# Mutating a nanobody against a NatK-like kinase domain

The target is a sensor histidine kinase NatK-like C-terminal domain-containing protein from Eubacteriales.

Target sequence, possibly a single domain: MFEKLPCSEMTFCAILSNVLENAMHAVQKQSGQDRRVYLSIFERSGHLLMLEKNPTDTPPVFSDGIPVTTREGHGIGVQNVIYYVEQEHGQYQFYLDGRDFTVRILL

Starting nanobody, numbered sequentially: QVQLQESGGGLVQAGGSLRLSCAASERISSTYSVGWFRQGPGKEREFAAAISSSDGSTYYADSVKGRFTISRDNDKNTVYLQMNSLKPDDTAVYYCAANRGSNTRTLYNPLFYDYWGQGTQVTVSS

Modelled complex:
């Protein structure tokens, strides 16, 4: 954790919890034993960066770099992350790194 | 790990043209958005142009729009920056960089680019 957060503690916790909840939901759907979730939070050039990766056997479809589901229910978690990050005027990125669904957030 | 190498820089008179190339060590066309950034004397590094990995859409800084064109040759694993109507203010070291995402807002932000070339000098004389 950084000595000074770039946003309120409440908003930081909301971002983190939504990222982790999305990751946990995704790994629960995995058919194999690969349920690892990677989370890294660090500072770069005065910004707080959060990197989360989780494996997925069913990669999402992306529209404008945003994951869209082909079925209801899964887009809500991503939209919550986007909502809170935008409240802090932050930026976000979602992509596939091989089989890993990856979330990067800059505050 | 992606390695990027710029080429095509040099000295050109105002009004002239140059084409920069960014060669990648592995396939980048569907995986990485590619951006060009530049740093002039006494200035901070700034965005010039990008091409999105998702749909090939192109984006330009206002200062270069209409004069610069970014393009991609998937067979050669190379991204190009065609620079026309060059001005002395275009003098800079030009860097290409690779961004894992395609979200339009991140294409302008150098902090979302993980891999960078070493840069190529472009000098525009009056």
């Amino acid at each position: 954790m950084f000595e000074k957060l770039p946003c309120s503690e409440m908003t930081f916790c909301a971002i983190l919890s939504n990222v982790l909840e999305n990751a946990m939901h995704a790994v629960q759907k995995q058919s194999g034993q690969d349920r690892r979730v990677y989370l890294s939070i660090f500072e770069r050039s005065g910004h707080l960066l959060m990197l989360e990766k989780n494996p997925t056997d069913t990669p999402p479809v992306f529209s404008d770099g945003i994951p869209v589901t082909t079925r209801e229910g899964h887009g809500i978690g991503v939209q919550n992350v986007i909502y809170y990050v935008e409240q802090e005027h932050g930026q976000y990125q979602f992509y596939l790194d091989g089989r890993d669904f990856t979330v990067r957030i800059l505050l | 790990q992606v390695q990027l190498q710029e080429s095509g820089g040099g000295l050109v008179q105002a009004g002239g043209s140059l084409r920069l190339s960014c060669a990648a060590s592995e396939r980048i066309s569907s995986t990485y958005s590619v951006g060009w950034f530049r740093q002039g004397p006494g200035k901070e590094r700034e965005f010039a142009a990008a091409i999105s990995s998702s749909d090939g859409s192109t984006y330009y800084a206002d200062s270069v729009k209409g004069r610069f064109t970014i393009s991609r040759d998937n067979d050669k694993n190379t991204v190009y920056l065609q620079m026309n109507s060059l001005k002395p203010d275009d003098t800079a070291v030009y860097y290409c960089a690779a961004n894992r995402g395609s979200n339009t807002r991140t294409l302008y932000n150098p902090l979302f680019y993980d891999y960078w070339g070493q840069g190529t000098q472009v000098t525009v004389s009056s």

Every structure and binding outcome here was computed, and none was measured.

1. Asp114Leu replaced a CDR3 aspartate that formed a salt bridge with target Arg104. The mutant was predicted to bind far worse than the starting design, which remained the template. It could not be placed reliably, probably because leucine cannot pair with a positive charge.

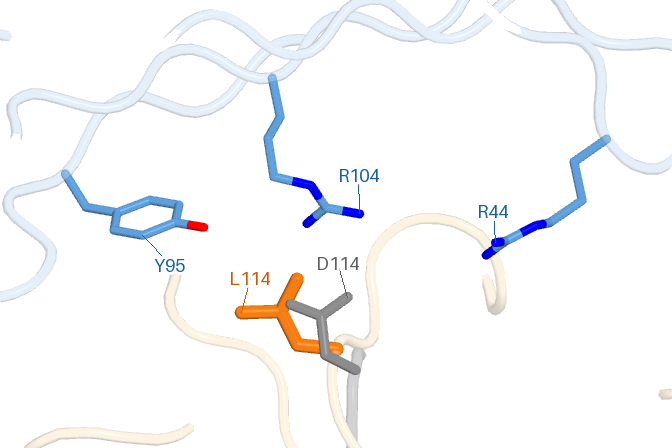
Asp114Leu near target Arg44, Tyr95 and Arg104, with the old side chain gray, the new one orange and target residues blue. In every panel, a dashed line is a polar contact in that particular model; the text follows the consensus of the predictions, so the two can differ.

2. Arg100Asp/Gly101Lys/Arg105Pro changed three CDR3 residues. Arg100 had lain against target Tyr95 and Asp97, bonding to Asp97 and the Leu96 backbone; Gly101 had grazed target Gln93, and Arg105 had paired with target Glu86. A large predicted loss followed, with no dependable pose. Charge repulsion at target Asp97 was one possible cause among several.

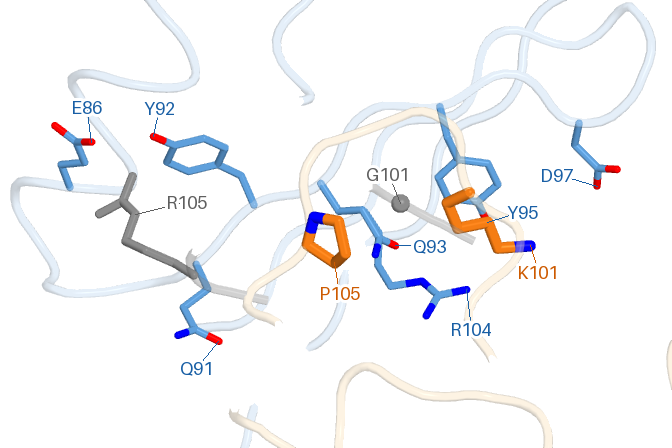
Arg105Pro and Gly101Lys, overlaid on the template's pose, near target Glu86, Gln91 and Gln93.

3. Asn109Asp/Leu111Asn/Phe112Trp altered residues that touched target Gln91 (Asn109), Arg44 and Leu106 (Leu111), and Gln91, Gln93, Arg104 and Leu106 (Phe112). This mutant scored below the template. Its position was uncertain, and no single mutation could be blamed.

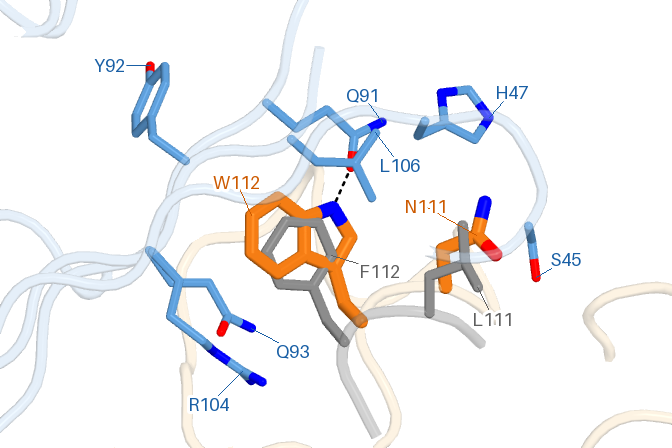
Phe112Trp and Leu111Asn near target Gln91, Gln93, Arg104 and Leu106.

4. Leu111Ala shortened the side chain resting on target Arg44 and Leu106. It was predicted to strengthen binding and became the template. The Ala111 and Phe112 backbones now hydrogen-bonded to target Arg44 and Arg104, respectively, and binder Thr106 bonded to target Gln93. Less bulk may have let the loop settle closer.

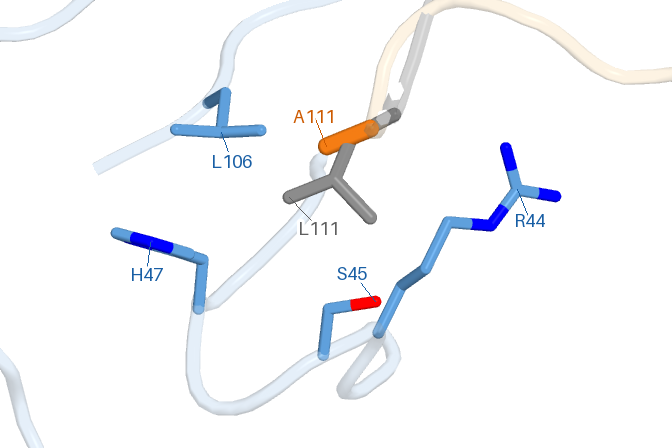
Leu111Ala near target Arg44, Ser45 and Leu106.

5. Arg100Leu changed the arginine that met target Tyr95, Leu96 and Asp97. Predicted binding weakened sharply, and no credible complex emerged. Leucine could supply hydrophobic contact, so the missing salt bridge to target Asp97 was the likelier problem.

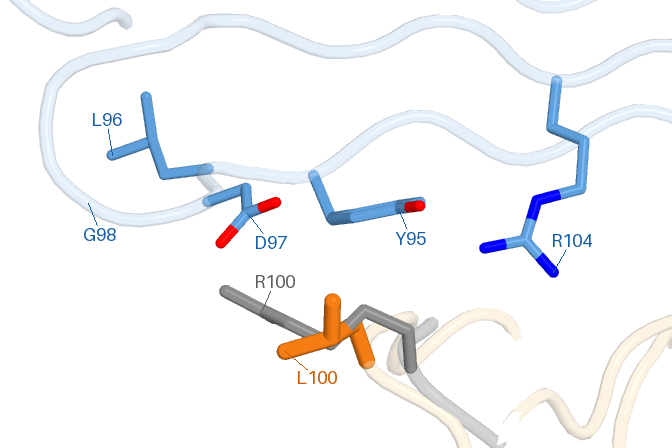
Arg100Leu near target Tyr95, Leu96 and Asp97.

6. Asp114Gln replaced an aspartate that by now bridged both Arg44 and Arg104 of the target. The mutant scored far below the template and lacked a reliable pose. Since neutral glutamine fared like leucine, the position appeared to need charge as well as polarity.

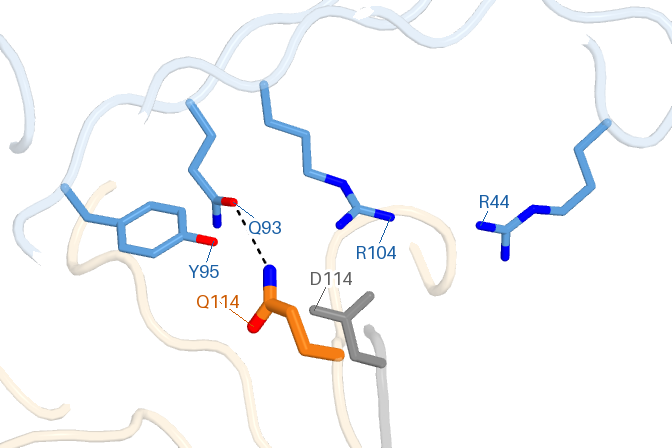
Asp114Gln near target Arg44 and Arg104.

7. Gly56Asp/Ala111Leu/Asp114Gly changed a CDR2 glycine with no lasting target contact, the alanine bonded to target Arg44, and the aspartate paired with target Arg44 and Arg104. The result was a large predicted loss, with uncertain placement. Restoring the leucine and removing the charge could both have contributed.

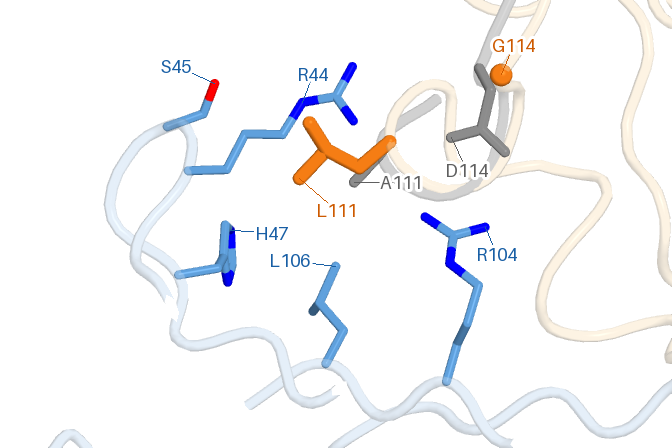
Ala111Leu and Asp114Gly near target Arg44, Arg104 and Leu106.

8. Asn99Asp added negative charge to a CDR3 residue hydrogen-bonded to target Gln93. This mutant was predicted to bind better and was carried forward. Asp99 kept that bond and added a salt bridge to target Arg104, the likely source of the gain. Binder Asn103 and Thr104 also reached target Asp64, while Arg100 lost its bond to the target's Leu96 backbone.

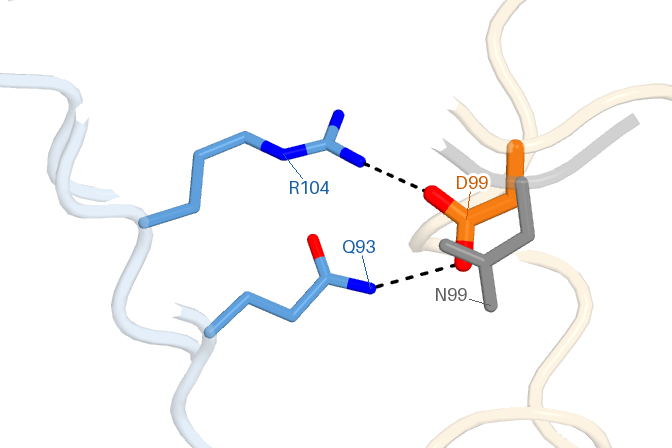
Asn99Asp near target Gln93 and Arg104.

9. Asn109Met exchanged an amide hydrogen-bonded to target Gln91 for a longer, nonpolar side chain. It scored above the template and replaced it. Met109 lay against Gln91, suggesting that surface contact served better here than the hydrogen bond. The gain came even though binder Arg105 lost contacts with target Asp64, Ile66 and Gln91.

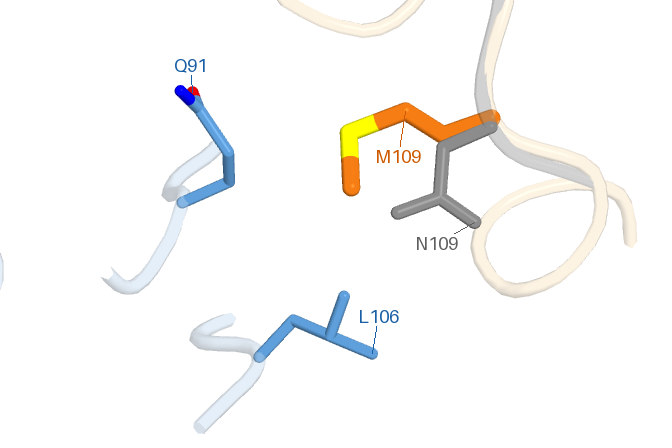
Asn109Met near target Gln91 and Leu106.

10. Phe112Val removed a ring nestled among target Leu49, Gln91, Gln93, Arg104 and Leu106. The mutation was predicted to weaken binding greatly, and the nanobody had no dependable pose. Valine was probably too small to span this patch.

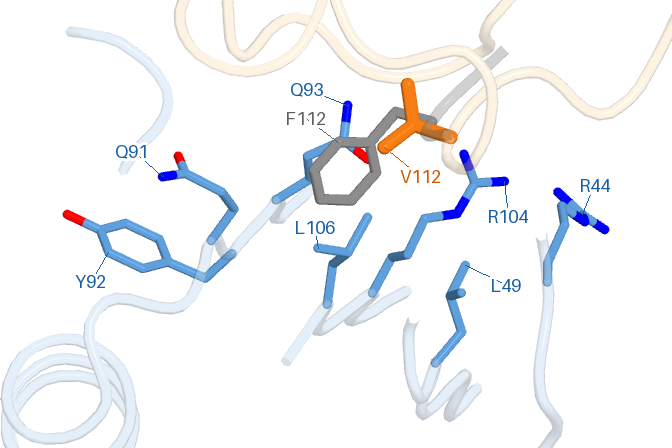
Phe112Val near target Leu49, Gln91, Gln93, Arg104 and Leu106.

11. Arg100Lys swapped the basic residue that touched target Tyr95 and paired with target Asp97. Predicted binding was about unchanged, and the template was kept. Lysine preserved both interactions, so a long, positive side chain seemed sufficient. A few added contacts from binder Arg105 and Phe112 brought no clear benefit.

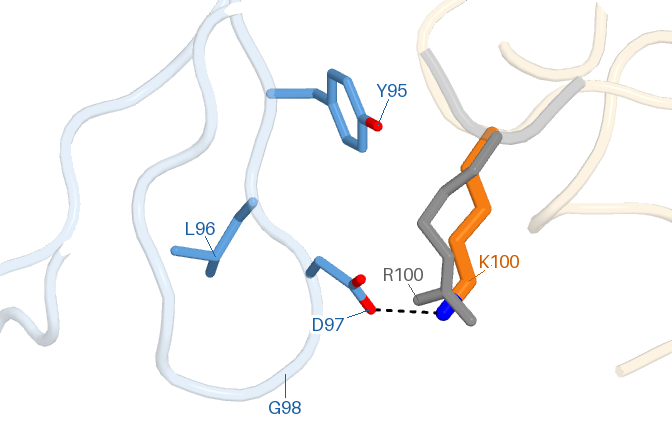
Arg100Lys near target Tyr95 and Asp97.

12. Gly101Leu/Arg105Gln/Phe112Tyr changed three contacting residues. The Gly101 backbone had bonded to target Gln93, Arg105 to the backbones of target Asp64 and Tyr92, and Phe112 had covered the patch around target Leu49 and Leu106. The mutant was predicted to bind much worse and could not be positioned with confidence. Crowding or lost hydrogen bonds could each have been responsible.

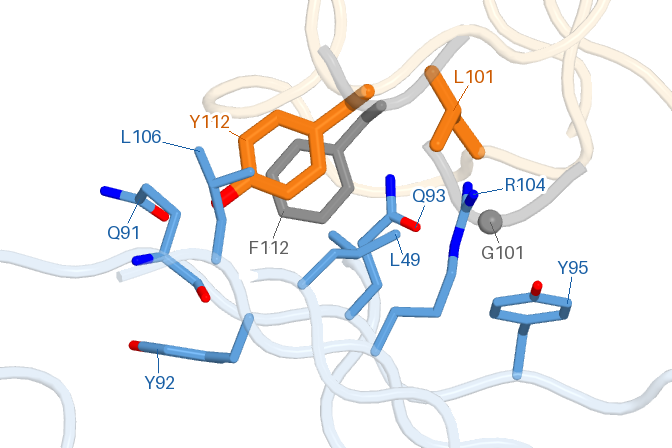
Phe112Tyr and Gly101Leu, overlaid on the template's pose, near target Leu49, Gln93, Tyr95 and Leu106.

13. Arg100Lys/Ser102Gln/Pro110Lys altered the partner of target Tyr95 and Asp97, a serine grazing target Gln93, and a proline with no stable contact. A predicted gain made this the template. Lys100 kept the salt bridge, Gln102 brushed target Asp64 and Gly65, and Lys110 lay against target Ser45. Binder Arg105 regained target Ile66 and Ala111 leaned on target Arg44, while Gly101 lost its hydrogen bond. Arg100Lys alone had been neutral, so the gain probably involved one or both of the other mutations.

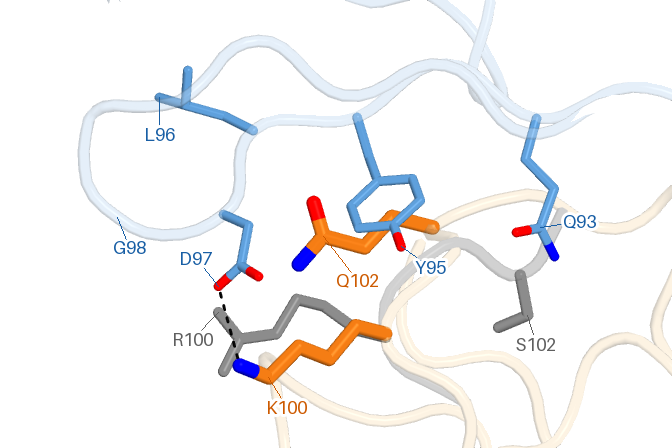
Arg100Lys and Ser102Gln near target Gln93, Tyr95 and Asp97.

14. Asp99Tyr/Asn103Gly/Thr104Val replaced the aspartate bonded to target Gln93 and Arg104, and two residues lying against target Asp64, with Thr104 also hydrogen-bonded to it. The mutant scored far below the template, without a credible pose. Polar contacts were presumably lost at both sites, but their shares could not be separated.

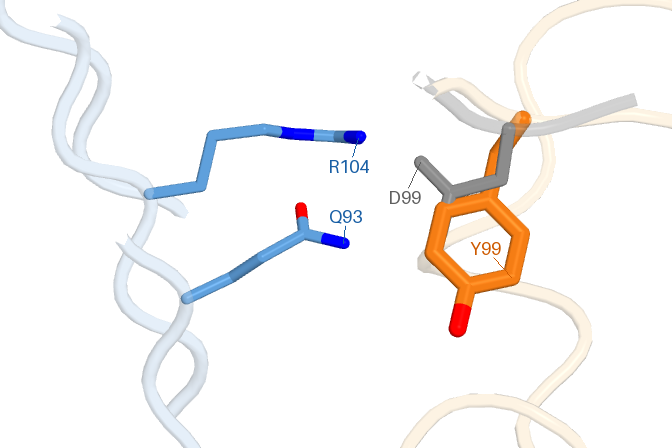
Asp99Tyr near target Gln93 and Arg104.

15. Asp99Glu/Gly101Ser/Phe112Leu lengthened the acid paired with target Arg104, enlarged a glycine skimming target Gln93 and Tyr95, and replaced the ring on the target's Leu49/Leu106 patch. It was predicted to bind worse. Glu99 made only glancing contact, and Leu112 no longer reached target Leu49 or Gln91. These losses may have outweighed a new hydrogen bond from Ser101 to target Gln93.

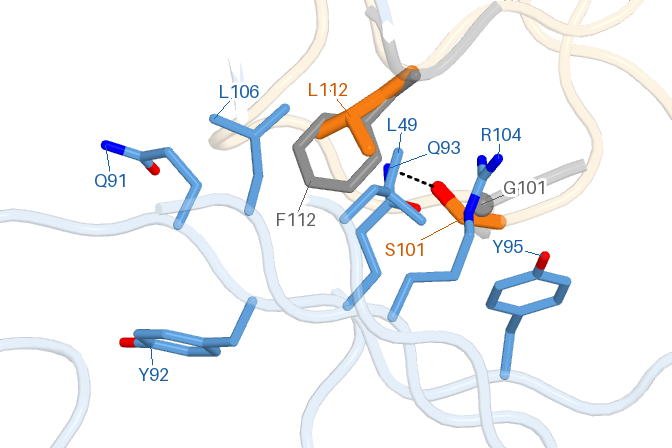
Phe112Leu and Gly101Ser near target Leu49, Gln91, Gln93 and Tyr95.

16. Arg105Trp replaced an arginine that rested on target Ile66 and Tyr92 and bonded to the Asp64 and Tyr92 backbones. The predicted loss was large, and placement was unreliable. A rigid indole probably could not reproduce arginine's reach and multiple hydrogen bonds.

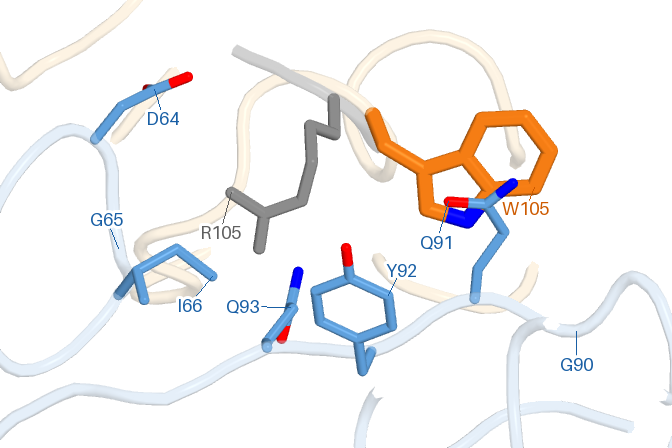
Arg105Trp, overlaid on the template's pose, near target Asp64, Ile66 and Tyr92.

17. Arg105Lys kept a positive charge at the position contacting target Asp64, Ile66 and Tyr92. This mutant scored far below the template. Lys105 merely brushed target Gln91, and binder Thr104 lost its backbone bond to target Asp64, although Asn103 gained a bond to the target's Tyr92 backbone. The site appeared to need arginine's branched guanidinium group, which can bond to separate backbone oxygens, rather than charge alone.

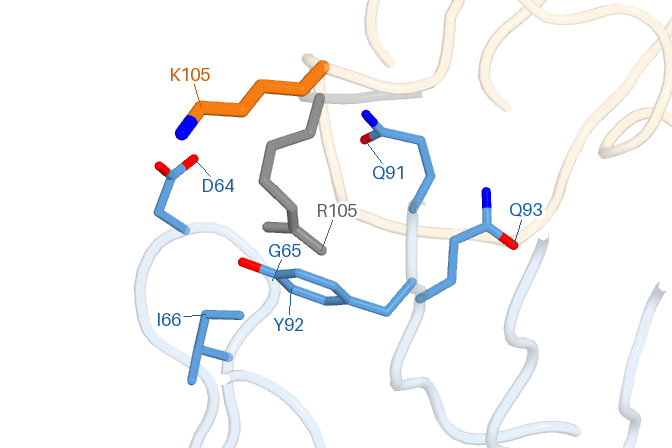
Arg105Lys near target Asp64, Ile66, Gln91 and Tyr92.

Mutant 13 was the best overall, predicted to bind far better than the starting nanobody and with a confidently modelled interface. It carried Asn99Asp/Arg100Lys/Ser102Gln/Asn109Met/Pro110Lys/Leu111Ala.

Final sequence: QVQLQESGGGLVQAGGSLRLSCAASERISSTYSVGWFRQGPGKEREFAAAISSSDGSTYYADSVKGRFTISRDNDKNTVYLQMNSLKPDDTAVYYCAADKGQNTRTLYMKAFYDYWGQGTQVTVSS

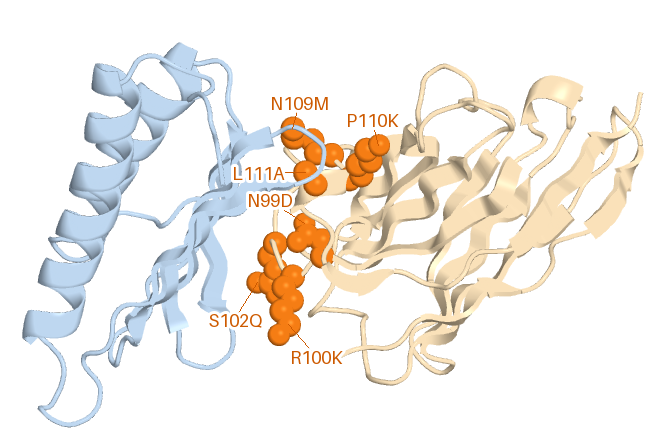
The final complex, with the target pale blue, the binder pale orange and side chains that differ from the start shown as orange spheres.

The predictions favored an interface carried by CDR3, with charges matched to the target. Aspartates at binder positions 99 and 114 suited target Arg104, with Asp114 also reaching Arg44, and either lysine or arginine at 100 suited target Tyr95 and Asp97. Phenylalanine at 112 covered the target's Leu49/Leu106 patch, supported by a small alanine at 111 and a nonpolar methionine at 109. Arginine at 105 tied together the target's Asp64 and Tyr92 backbones. Binder Asn103 and Thr104 met target Asp64, Thr106 met Gln93 and Lys110 met Ser45, though none was tested alone.

The predictions argued against neutral residues at binder positions 100 and 114, leucine at 111, a small side chain at 112, and replacing Arg105, even with lysine.